# An antibody Fv at a charged site on a phosphopantetheine binding protein

A protein surface rich in arginines and carboxylates poses a difficult chemical problem. Its charges are well solvated, and a binder must compensate for the water it displaces while fitting against long, flexible side chains. The site considered here, on a phosphopantetheine binding protein from Salinispora, presented such a surface across helices and adjoining loops.

Target sequence: MTPETVLELRELPRHERREALEVIVAEQFRTKLLMEEGEEFPAEISFFDLGCTSLIIADVKEQLEMLLGCPISATVMFNQPTLEQFVNYLADDILRLSAT

Starting Fv: VH: EVQLVQSGAEVKKPGASVKVSCKASGYTFTDYDIHWVRQAPGQGLEWIGYIVPKHGFATYRRKFQGRVTMTADTSTSTVYMELSSLRSEDTAVYYCARVLGPRSDTFAFAYWGQGTLVTVSS VL: DVQVTQSPSSLSASVGDRVTITCRSSQSLQDDEGKNYLSWYLHKPGKAPQLLIYEASTRASGVPDRFSGSGSGTDFTLTISSLQPEDFATYYCQQSDEDPPTFGQGTKVEIK

Here is the predicted structure of the unmutated complex.
């Protein structure tokens, strides 16, 4: 079964999908980092510089795997540790959400 | 040369399941996604879903949720599509198709299997 | 679902004729970089579909020059500049901007 979140993302026009995914992903990190709802998440700052531990990374990975119905590489999260990089990995490599 | 070779025609009764195979050759199997499209007699083309062989994950059209499963076997470069709870309206030629470019998300289908006729009759 | 509708549903033409088939989408298929997610296919009885055009106007490898695609947004056209005997077939447009990708109802081209 394809998760409802993924179906909803794919029913958006291609050029809207990446930003929609970014909102979803940022919320998972925002909650673990005790940031306020609606607070802008810095897309180009390392998760580790924002205070993520390896335990927080593992937890976010597990939550997103459940939500998106796909495996997520912990190695990629450590090696590409910004919101921008991680969303690109999810959109391009895992979910095939956008062109180019 | 890129080739997609599908399993042979099947005759099934309503309520049964069918599993169609699609063996790929002539390219790096894990670099390109495989889609499934069908055509019922006298009808147009209908997209079913796709699988990413690198990860083994599939995405299905809402219409087929709960009845379709796609799998990939990288050791044999083969994709499978299984459709369960068959009905007479599932009678169709089923095609596997490969996208144009590696990791492509444009869903332009450059290479197609020869098709597999699945007939569902009582 | 995004609907794409072809016109005409069928046509008859002679070898050498110029043929045009239109495809209209229920919403724009164009992204913010100007790319249009519209493809054209040729389908003959007993054979697999063949990709002719992708991204509205780009001819697929090995497709003869007589096939061309044009249009943007919601209105697209496939043109066959000089119809050949091997071009009798059903032609489909297909959008891939939103899932599910959807195909037009087809245009049957008959050669006389």
């Amino acid at each position: 079964m394809t998760p409802e979140t993924v179906l909803e993302l794919r029913e958006l026009p291609r050029h809207e999908r990446r930003e929609a995914l970014e909102v979803i992903v940022a919320e998972q990190f925002r909650t673990k980092l005790l940031m306020e709802e609606g607070e802008e998440f810095p897309a180009e700052i390392s998760f580790f510089d924002l205070g993520c531990t390896s335990l927080i990374i593992a937890d976010v990975k597990e939550q997103l795997e459940m939500l998106l119905g796909c495996p997520i590489s912990a190695t990629v999260m450590f090696n590409q540790p910004t919101l921008e990089q991680f969303v690109n990995y999810l959109a391009d490599d895992i979910l095939r959400l956008s062109a180019t | 040369e890129v080739q997609l070779v599908q399993s042979g025609a099947e005759v099934k009764k309503p309520g049964a399941s069918v599993k169609v195979s699609c063996k790929a050759s002539g390219y790096t199997f894990t670099d390109y996604d495989i889609h499934w499209v069908r055509q019922a007699p006298g009808q147009g083309l209908e997209w079913i879903g796709y699988i990413v062989p690198k990860h083994g994950f599939a995405t299905y059209r809402r219409k087929f949720q709960g009845r379709v499963t796609m799998t990939a076997d990288t050791s044999t470069s083969t994709v499978y599509m299984e459709l369960s709870s068959l009905r007479s309206e599932d009678t169709a030629v089923y095609y596997c198709a490969r996208v144009l470019g590696p990791r492509s998300d444009t869903f332009a289908f450059a290479y197609w299997g020869q098709g597999t006729l699945v007939t569902v009759s009582s | 679902d995004v609907q794409v509708t072809q016109s005409p549903s069928s046509l008859s033409a002679s070898v050498g004729d110029r043929v045009t088939i239109t495809c209209r989408s229920s919403q724009s298929l164009q992204d913010d970089e100007g790319k249009n997610y519209l493809s054209w296919y040729l389908h003959k009885p007993g054979k697999a579909p063949q990709l002719l055009i992708y991204e509205a106007s780009t001819r697929a490898s090995g497709v003869p020059d007589r096939f061309s695609g044009s249009g943007s947004g919601t209105d697209f056209t496939l043109t066959i500049s000089s119809l050949q005997p091997e071009d009798f077939a059903t032609y489909y447009c297909q959008q891939s901007d939103e899932d599910p990708p959807t195909f037009g109802q087809g245009t049957k081209v008959e050669i006389k």

Binder residues carry the prefix H: (heavy chain) or L: (light chain), target residues carry none, and numbering is sequential along each chain. All structures and effects on binding were computed, and none was tested experimentally. Each mutant was made from and compared with the current lead, initially the starting Fv, and its edits were carried forward only if it ranked higher.

## The light-chain loops and CDR-H3

The first mutant, L:D31S/L:Y37N, altered two CDR-L1 residues: L:Asp31, which lay against His15, and L:Tyr37, which lay against Arg14. Predicted affinity fell sharply. No reliable bound arrangement emerged, so the loss of packing by the smaller side chains was only a plausible cause, and neither edit could be singled out.

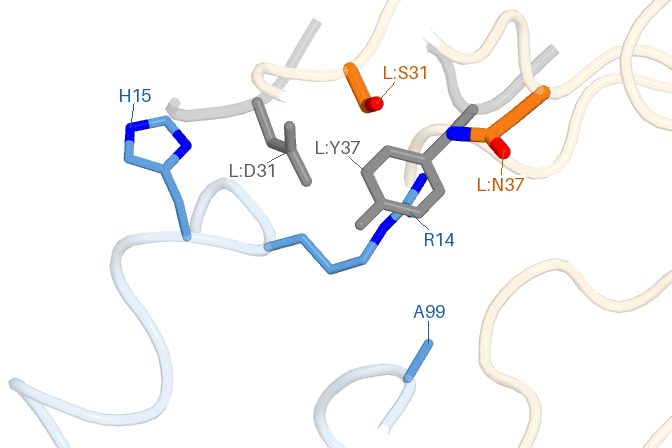
L:D31S/L:Y37N near Arg14 and His15, with old side chains in gray, new ones in orange and target residues in blue. The close-ups each come from a single predicted structure, whose polar contacts are dashed; the text goes by what most predictions agree on, which may be fewer bonds.

In H:R103H/L:S96D, the replaced arginine had formed a salt bridge with Asp93 while resting against the like-charged Arg96, and the serine backbone had hydrogen-bonded to Arg14. The pair was predicted to be tolerated, without gain. H:His103 made no lasting contact, whereas L:Asp96 kept the backbone bond and added a salt bridge to Arg14. The bridge from L:Asp99 to Arg17 disappeared, so gains and losses may have cancelled.

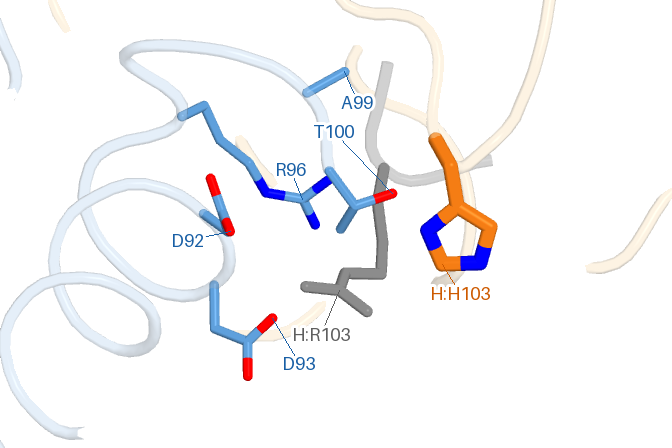
H:R103H with Asp92, Asp93 and Arg96.

L:E98F placed an aromatic ring in CDR-L3, where the glutamate had lain along Glu11, Leu12 and Pro13. The mutant was a far poorer predicted binder. It could not be placed on the target with confidence, leaving no contacts to explain the result.

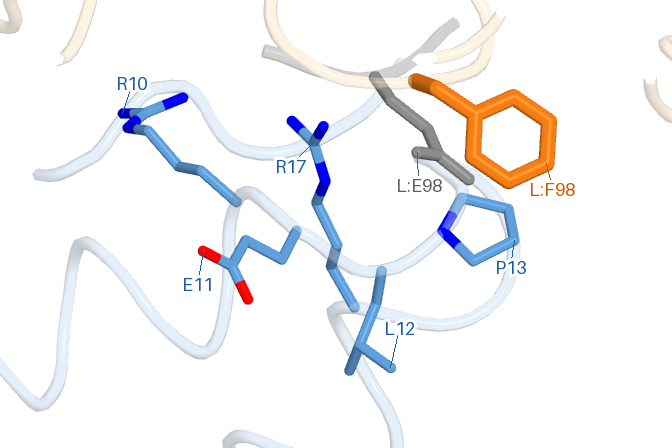
L:E98F beside Glu11, Leu12 and Pro13.

L:D99G removed a side chain that touched Arg10 and formed salt bridges with both Arg10 and Arg17. The edit was predicted to be harmful. Glycine preserved the backbone hydrogen bond to Arg10 but lost both bridges, which suggested that the carboxylate mattered, although added loop flexibility may also have contributed.

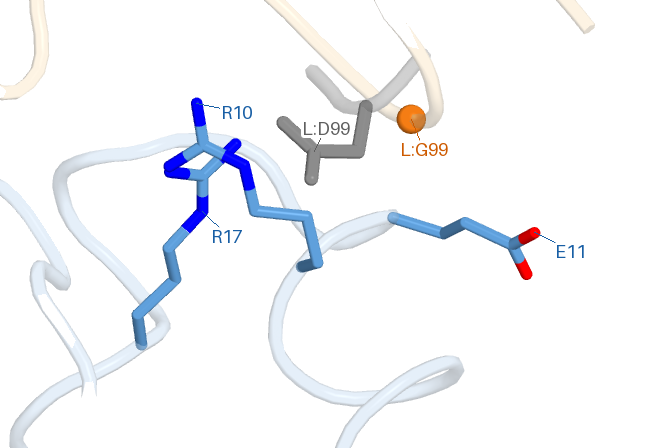
L:D99G with Arg10, Glu11 and Arg17.

H:R103Y exchanged the arginine that paired with Asp93 and adjoined Arg96 for a neutral aromatic residue. Predicted affinity was essentially unchanged. Tyrosine retained only the packing against Arg96, and relief of charge repulsion perhaps offset the lost salt bridge.

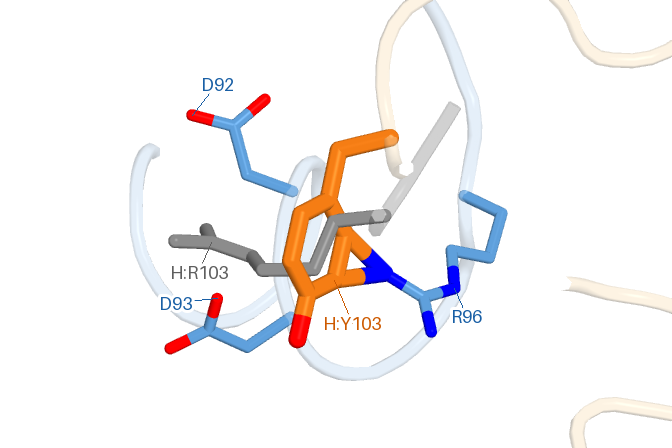
H:R103Y near Asp92, Asp93 and Arg96.

L:D97S shortened a residue that contacted Pro13 and hydrogen-bonded to the Arg14 backbone through both side chain and main chain, with a further main-chain bond to Arg17. Predicted affinity fell. Serine kept only the bond between backbones, probably because it was too short to reproduce the rest, and new contacts elsewhere did not make up the difference.

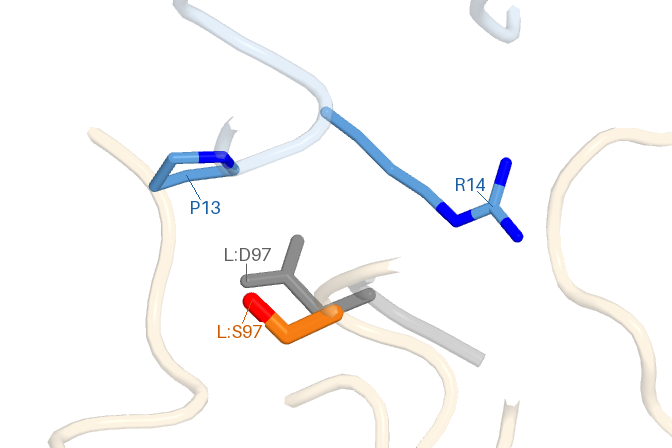
L:D97S with Pro13 and Arg14.

H:V99Y enlarged a CDR-H3 residue that had no persistent contact with the target. It was predicted to be advantageous, and this mutant became the current lead. The tyrosine only grazed Arg14, but H:Phe107 now reached that arginine and H:Thr59 met Thr2, while H:Asp105 lost contacts with Arg14 and Ser98. The benefit may therefore have been indirect, arising from a repositioned loop.

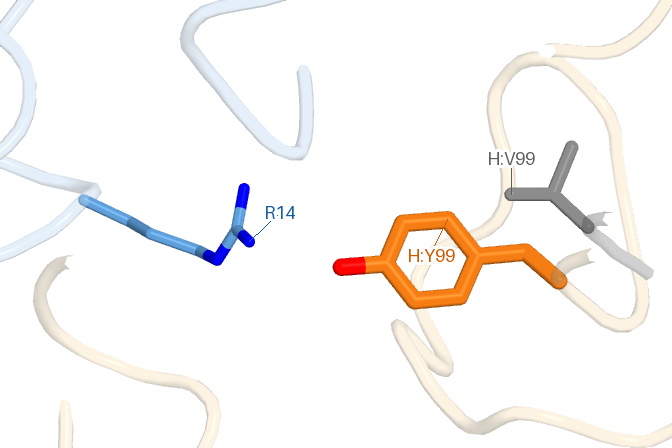
H:V99Y and the target's Arg14.

## Around Arg96 and the Arg10 to Pro13 stretch

H:D33Y/L:D99L replaced two aspartates, the first salt-bridged to Arg96 and the second to Arg10 and Arg17. The combination was predicted to be severely damaging, and no dependable complex was obtained. Depriving these arginines of their counter-charges was a likely cause, though this mutant could not apportion the effect.

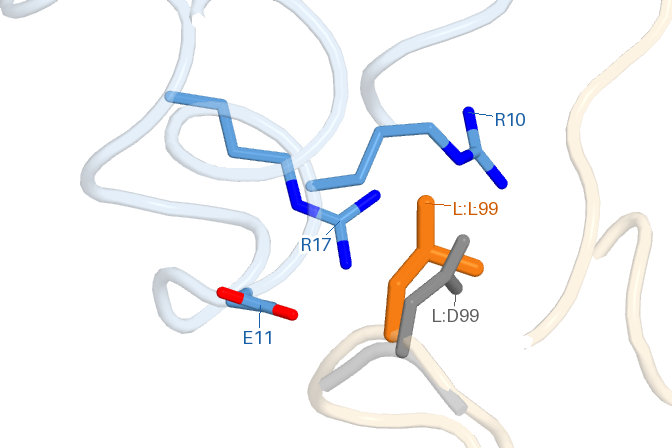
L:D99L near Arg10 and Arg17, with the mutant superimposed on the earlier design's pose.

L:E98F was next made alongside the retained H:Tyr99, again replacing the glutamate that touched Glu11, Leu12 and Pro13. The result was a poorer predicted binder. The ring reached Leu12 and Pro13 but not Glu11, suggesting that its shape suited only part of this stretch.

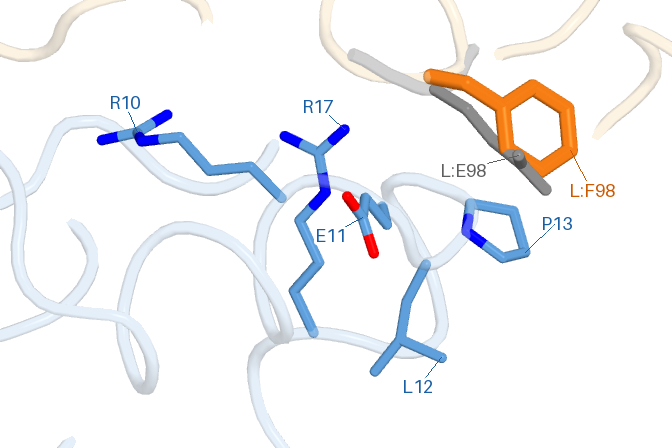
L:E98F with the target segment from Arg10 to Pro13.

L:D99G was also repeated in this background, deleting the carboxylate shared by Arg10 and Arg17. Predicted affinity dropped steeply. The binding geometry was left uncertain, but the outcome was consistent with a need for negative charge here.

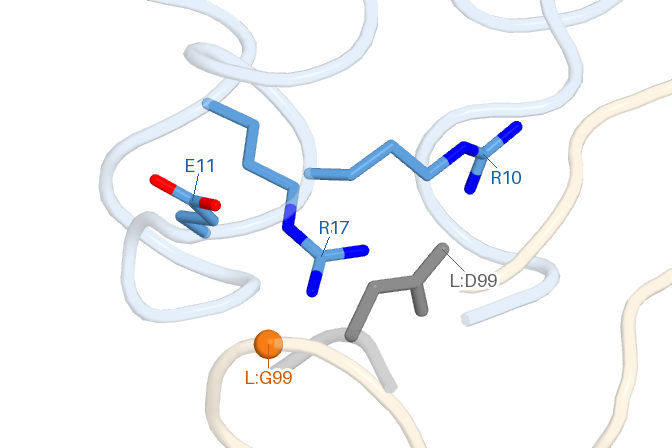
L:D99G beside Arg10 and Arg17.

L:E98Y introduced a phenol in place of the glutamate lying along Glu11 to Pro13. This was predicted to be harmful. Like phenylalanine, tyrosine touched Leu12 and Pro13 and missed Glu11, so a hydroxyl apparently did not remedy the fit of the ring.

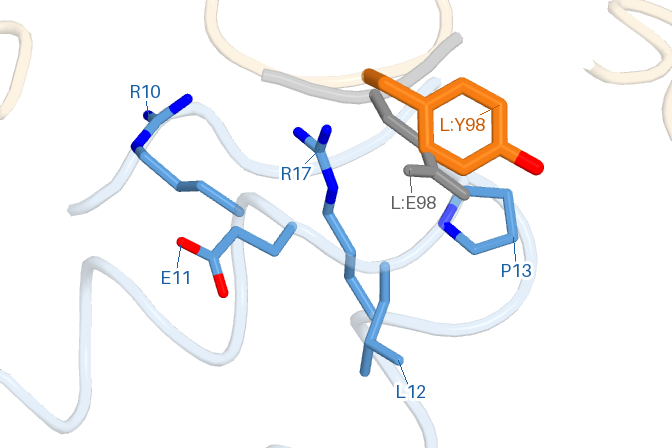
L:E98Y near Glu11, Leu12 and Pro13.

H:D33Y alone changed the CDR-H1 aspartate that lay against Arg96 and paired with its charge. The mutant was a much poorer predicted binder, with no trustworthy bound model. This edit thus sufficed for a loss like that of the double mutant, whether through the missing charge or the added bulk.

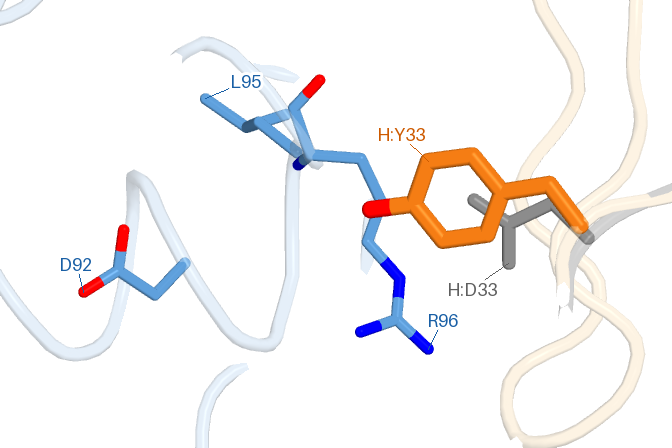
H:D33Y near Leu95 and Arg96, with the mutant superimposed on the earlier design's pose.

H:R103Y was then applied to the current lead, in which the arginine touched Asp92 and bridged to Asp93. It was predicted to be harmless but brought no benefit. Tyrosine held no steady contact, implying that the arginine's interactions contributed little overall, as is common for solvent-exposed ion pairs.

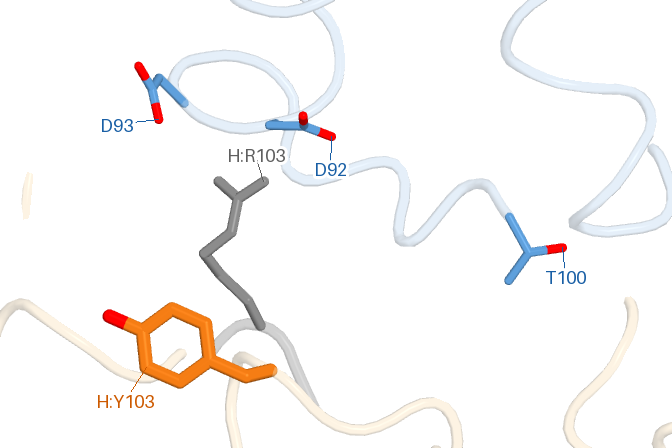
H:R103Y with Asp92, Asp93 and Thr100.

L:E98I put a branched aliphatic side chain where glutamate had contacted Glu11, Leu12 and Pro13. Predicted affinity rose, and the edit joined H:V99Y in the current lead. Isoleucine touched Pro13 and, unlike the aromatic residues, kept contact with Glu11. It probably preserved that packing while removing a negative charge near the target's glutamate. Elsewhere, H:Lys54 gained a salt bridge to Asp93 and L:Asp32 met His15.

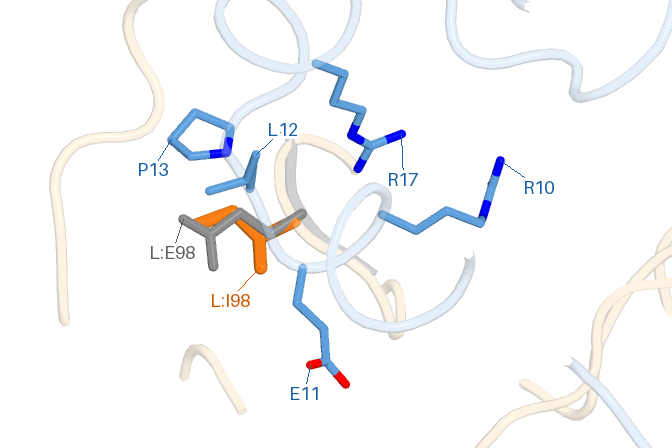
L:E98I beside Glu11, Leu12 and Pro13.

## The loops surrounding Arg14

H:F107P/L:Y37W changed two aromatic neighbors of Arg14, of which the phenylalanine by then also touched Ser98 and Ala99. Together the edits were predicted to be helpful, and both were carried forward. Each new residue lay against Arg14, while H:Ser104 gained a backbone hydrogen bond to it and a contact with Arg96. The indole may have offered arginine a broader surface, and proline may have stiffened CDR-H3, but their contributions were not separated.

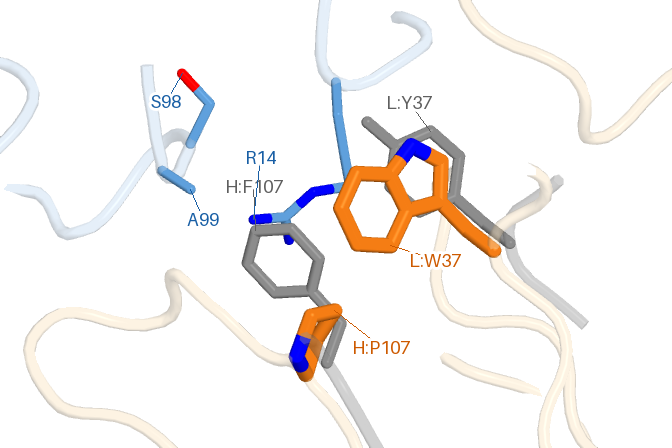
H:F107P/L:Y37W with Arg14, Ser98 and Ala99.

H:S104E/L:I98L replaced that serine, which contacted Arg14 and Arg96, and the isoleucine resting on Glu11 and Pro13. A large fall in predicted affinity followed, even though H:Glu104 formed salt bridges with Arg10 and Arg14 and packed along Arg96 to Ser98. L:Leu98 touched Leu12 and Pro13 but lost Glu11, as the aromatic residues had. Either that shift or the cost of desolvating a new carboxylate could have been responsible.

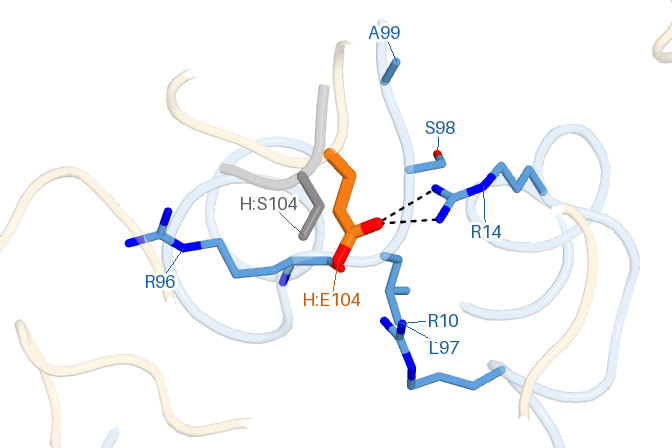
H:S104E among Arg10, Arg14, Arg96 and Ser98.

L:D97N substituted an amide for the carboxylate of the residue engaging Pro13, Arg14 and Arg17. Predicted affinity held steady, and the current lead was retained. Asparagine reproduced all of these contacts. Taken with the serine mutant, this suggested that shape and hydrogen bonding mattered more here than charge.

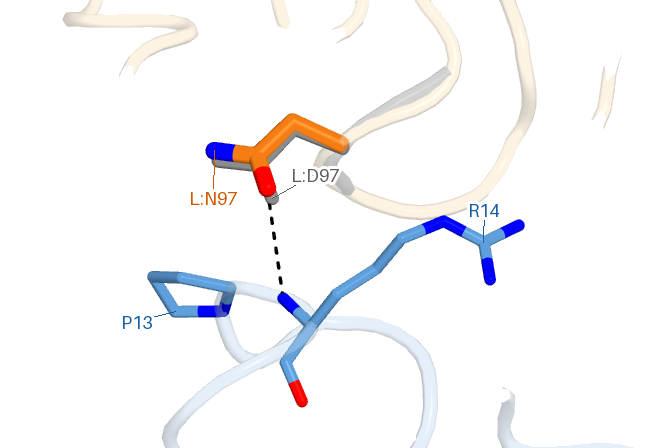
L:D97N with Pro13 and Arg14.

## The interface as a whole

The highest-ranked design combined H:V99Y/H:F107P/L:Y37W/L:E98I. It was a far better predicted binder than the starting Fv, and its interface was modeled with confidence.

Final Fv: VH: EVQLVQSGAEVKKPGASVKVSCKASGYTFTDYDIHWVRQAPGQGLEWIGYIVPKHGFATYRRKFQGRVTMTADTSTSTVYMELSSLRSEDTAVYYCARYLGPRSDTPAFAYWGQGTLVTVSS VL: DVQVTQSPSSLSASVGDRVTITCRSSQSLQDDEGKNWLSWYLHKPGKAPQLLIYEASTRASGVPDRFSGSGSGTDFTLTISSLQPEDFATYYCQQSDIDPPTFGQGTKVEIK

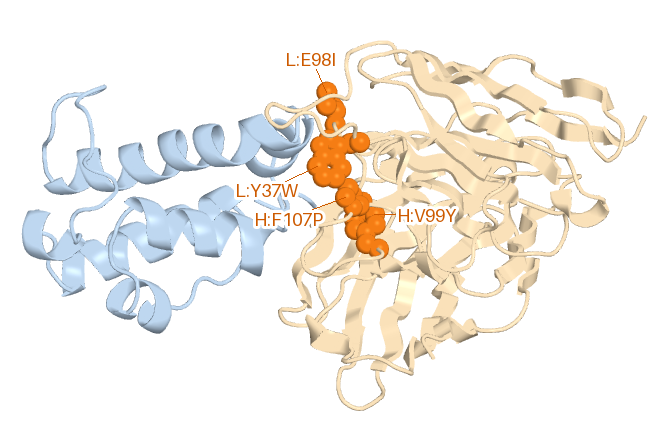
The final complex, with the target in pale blue, the binder in pale orange and side chains that differ from the start as orange spheres.

The predictions favored a binder that met the target's arginines in different ways. Arg96 was served by aspartate at H:33, and Arg10 and Arg17 by aspartate at L:99. Arg14 was best accommodated by neutral packing from L:Trp37 and H:Pro107, assessed as a pair, with H:Tyr99 nearby and aspartate or asparagine at L:97 bonding to its backbone. Along Glu11 and Pro13, isoleucine was preferred at L:98. H:Tyr50 against Arg10 and Arg96, and framework residues against the target's N-terminal region, also formed part of the modeled interface but were not varied, whereas H:103 tolerated substitution.

The predictions disfavored replacing either anchoring aspartate, placing an aromatic ring at L:98, shortening L:97 to serine, and shrinking L:31 and L:37 together. They also disfavored H:S104E/L:I98L, whose additional salt bridges did not translate into higher predicted affinity.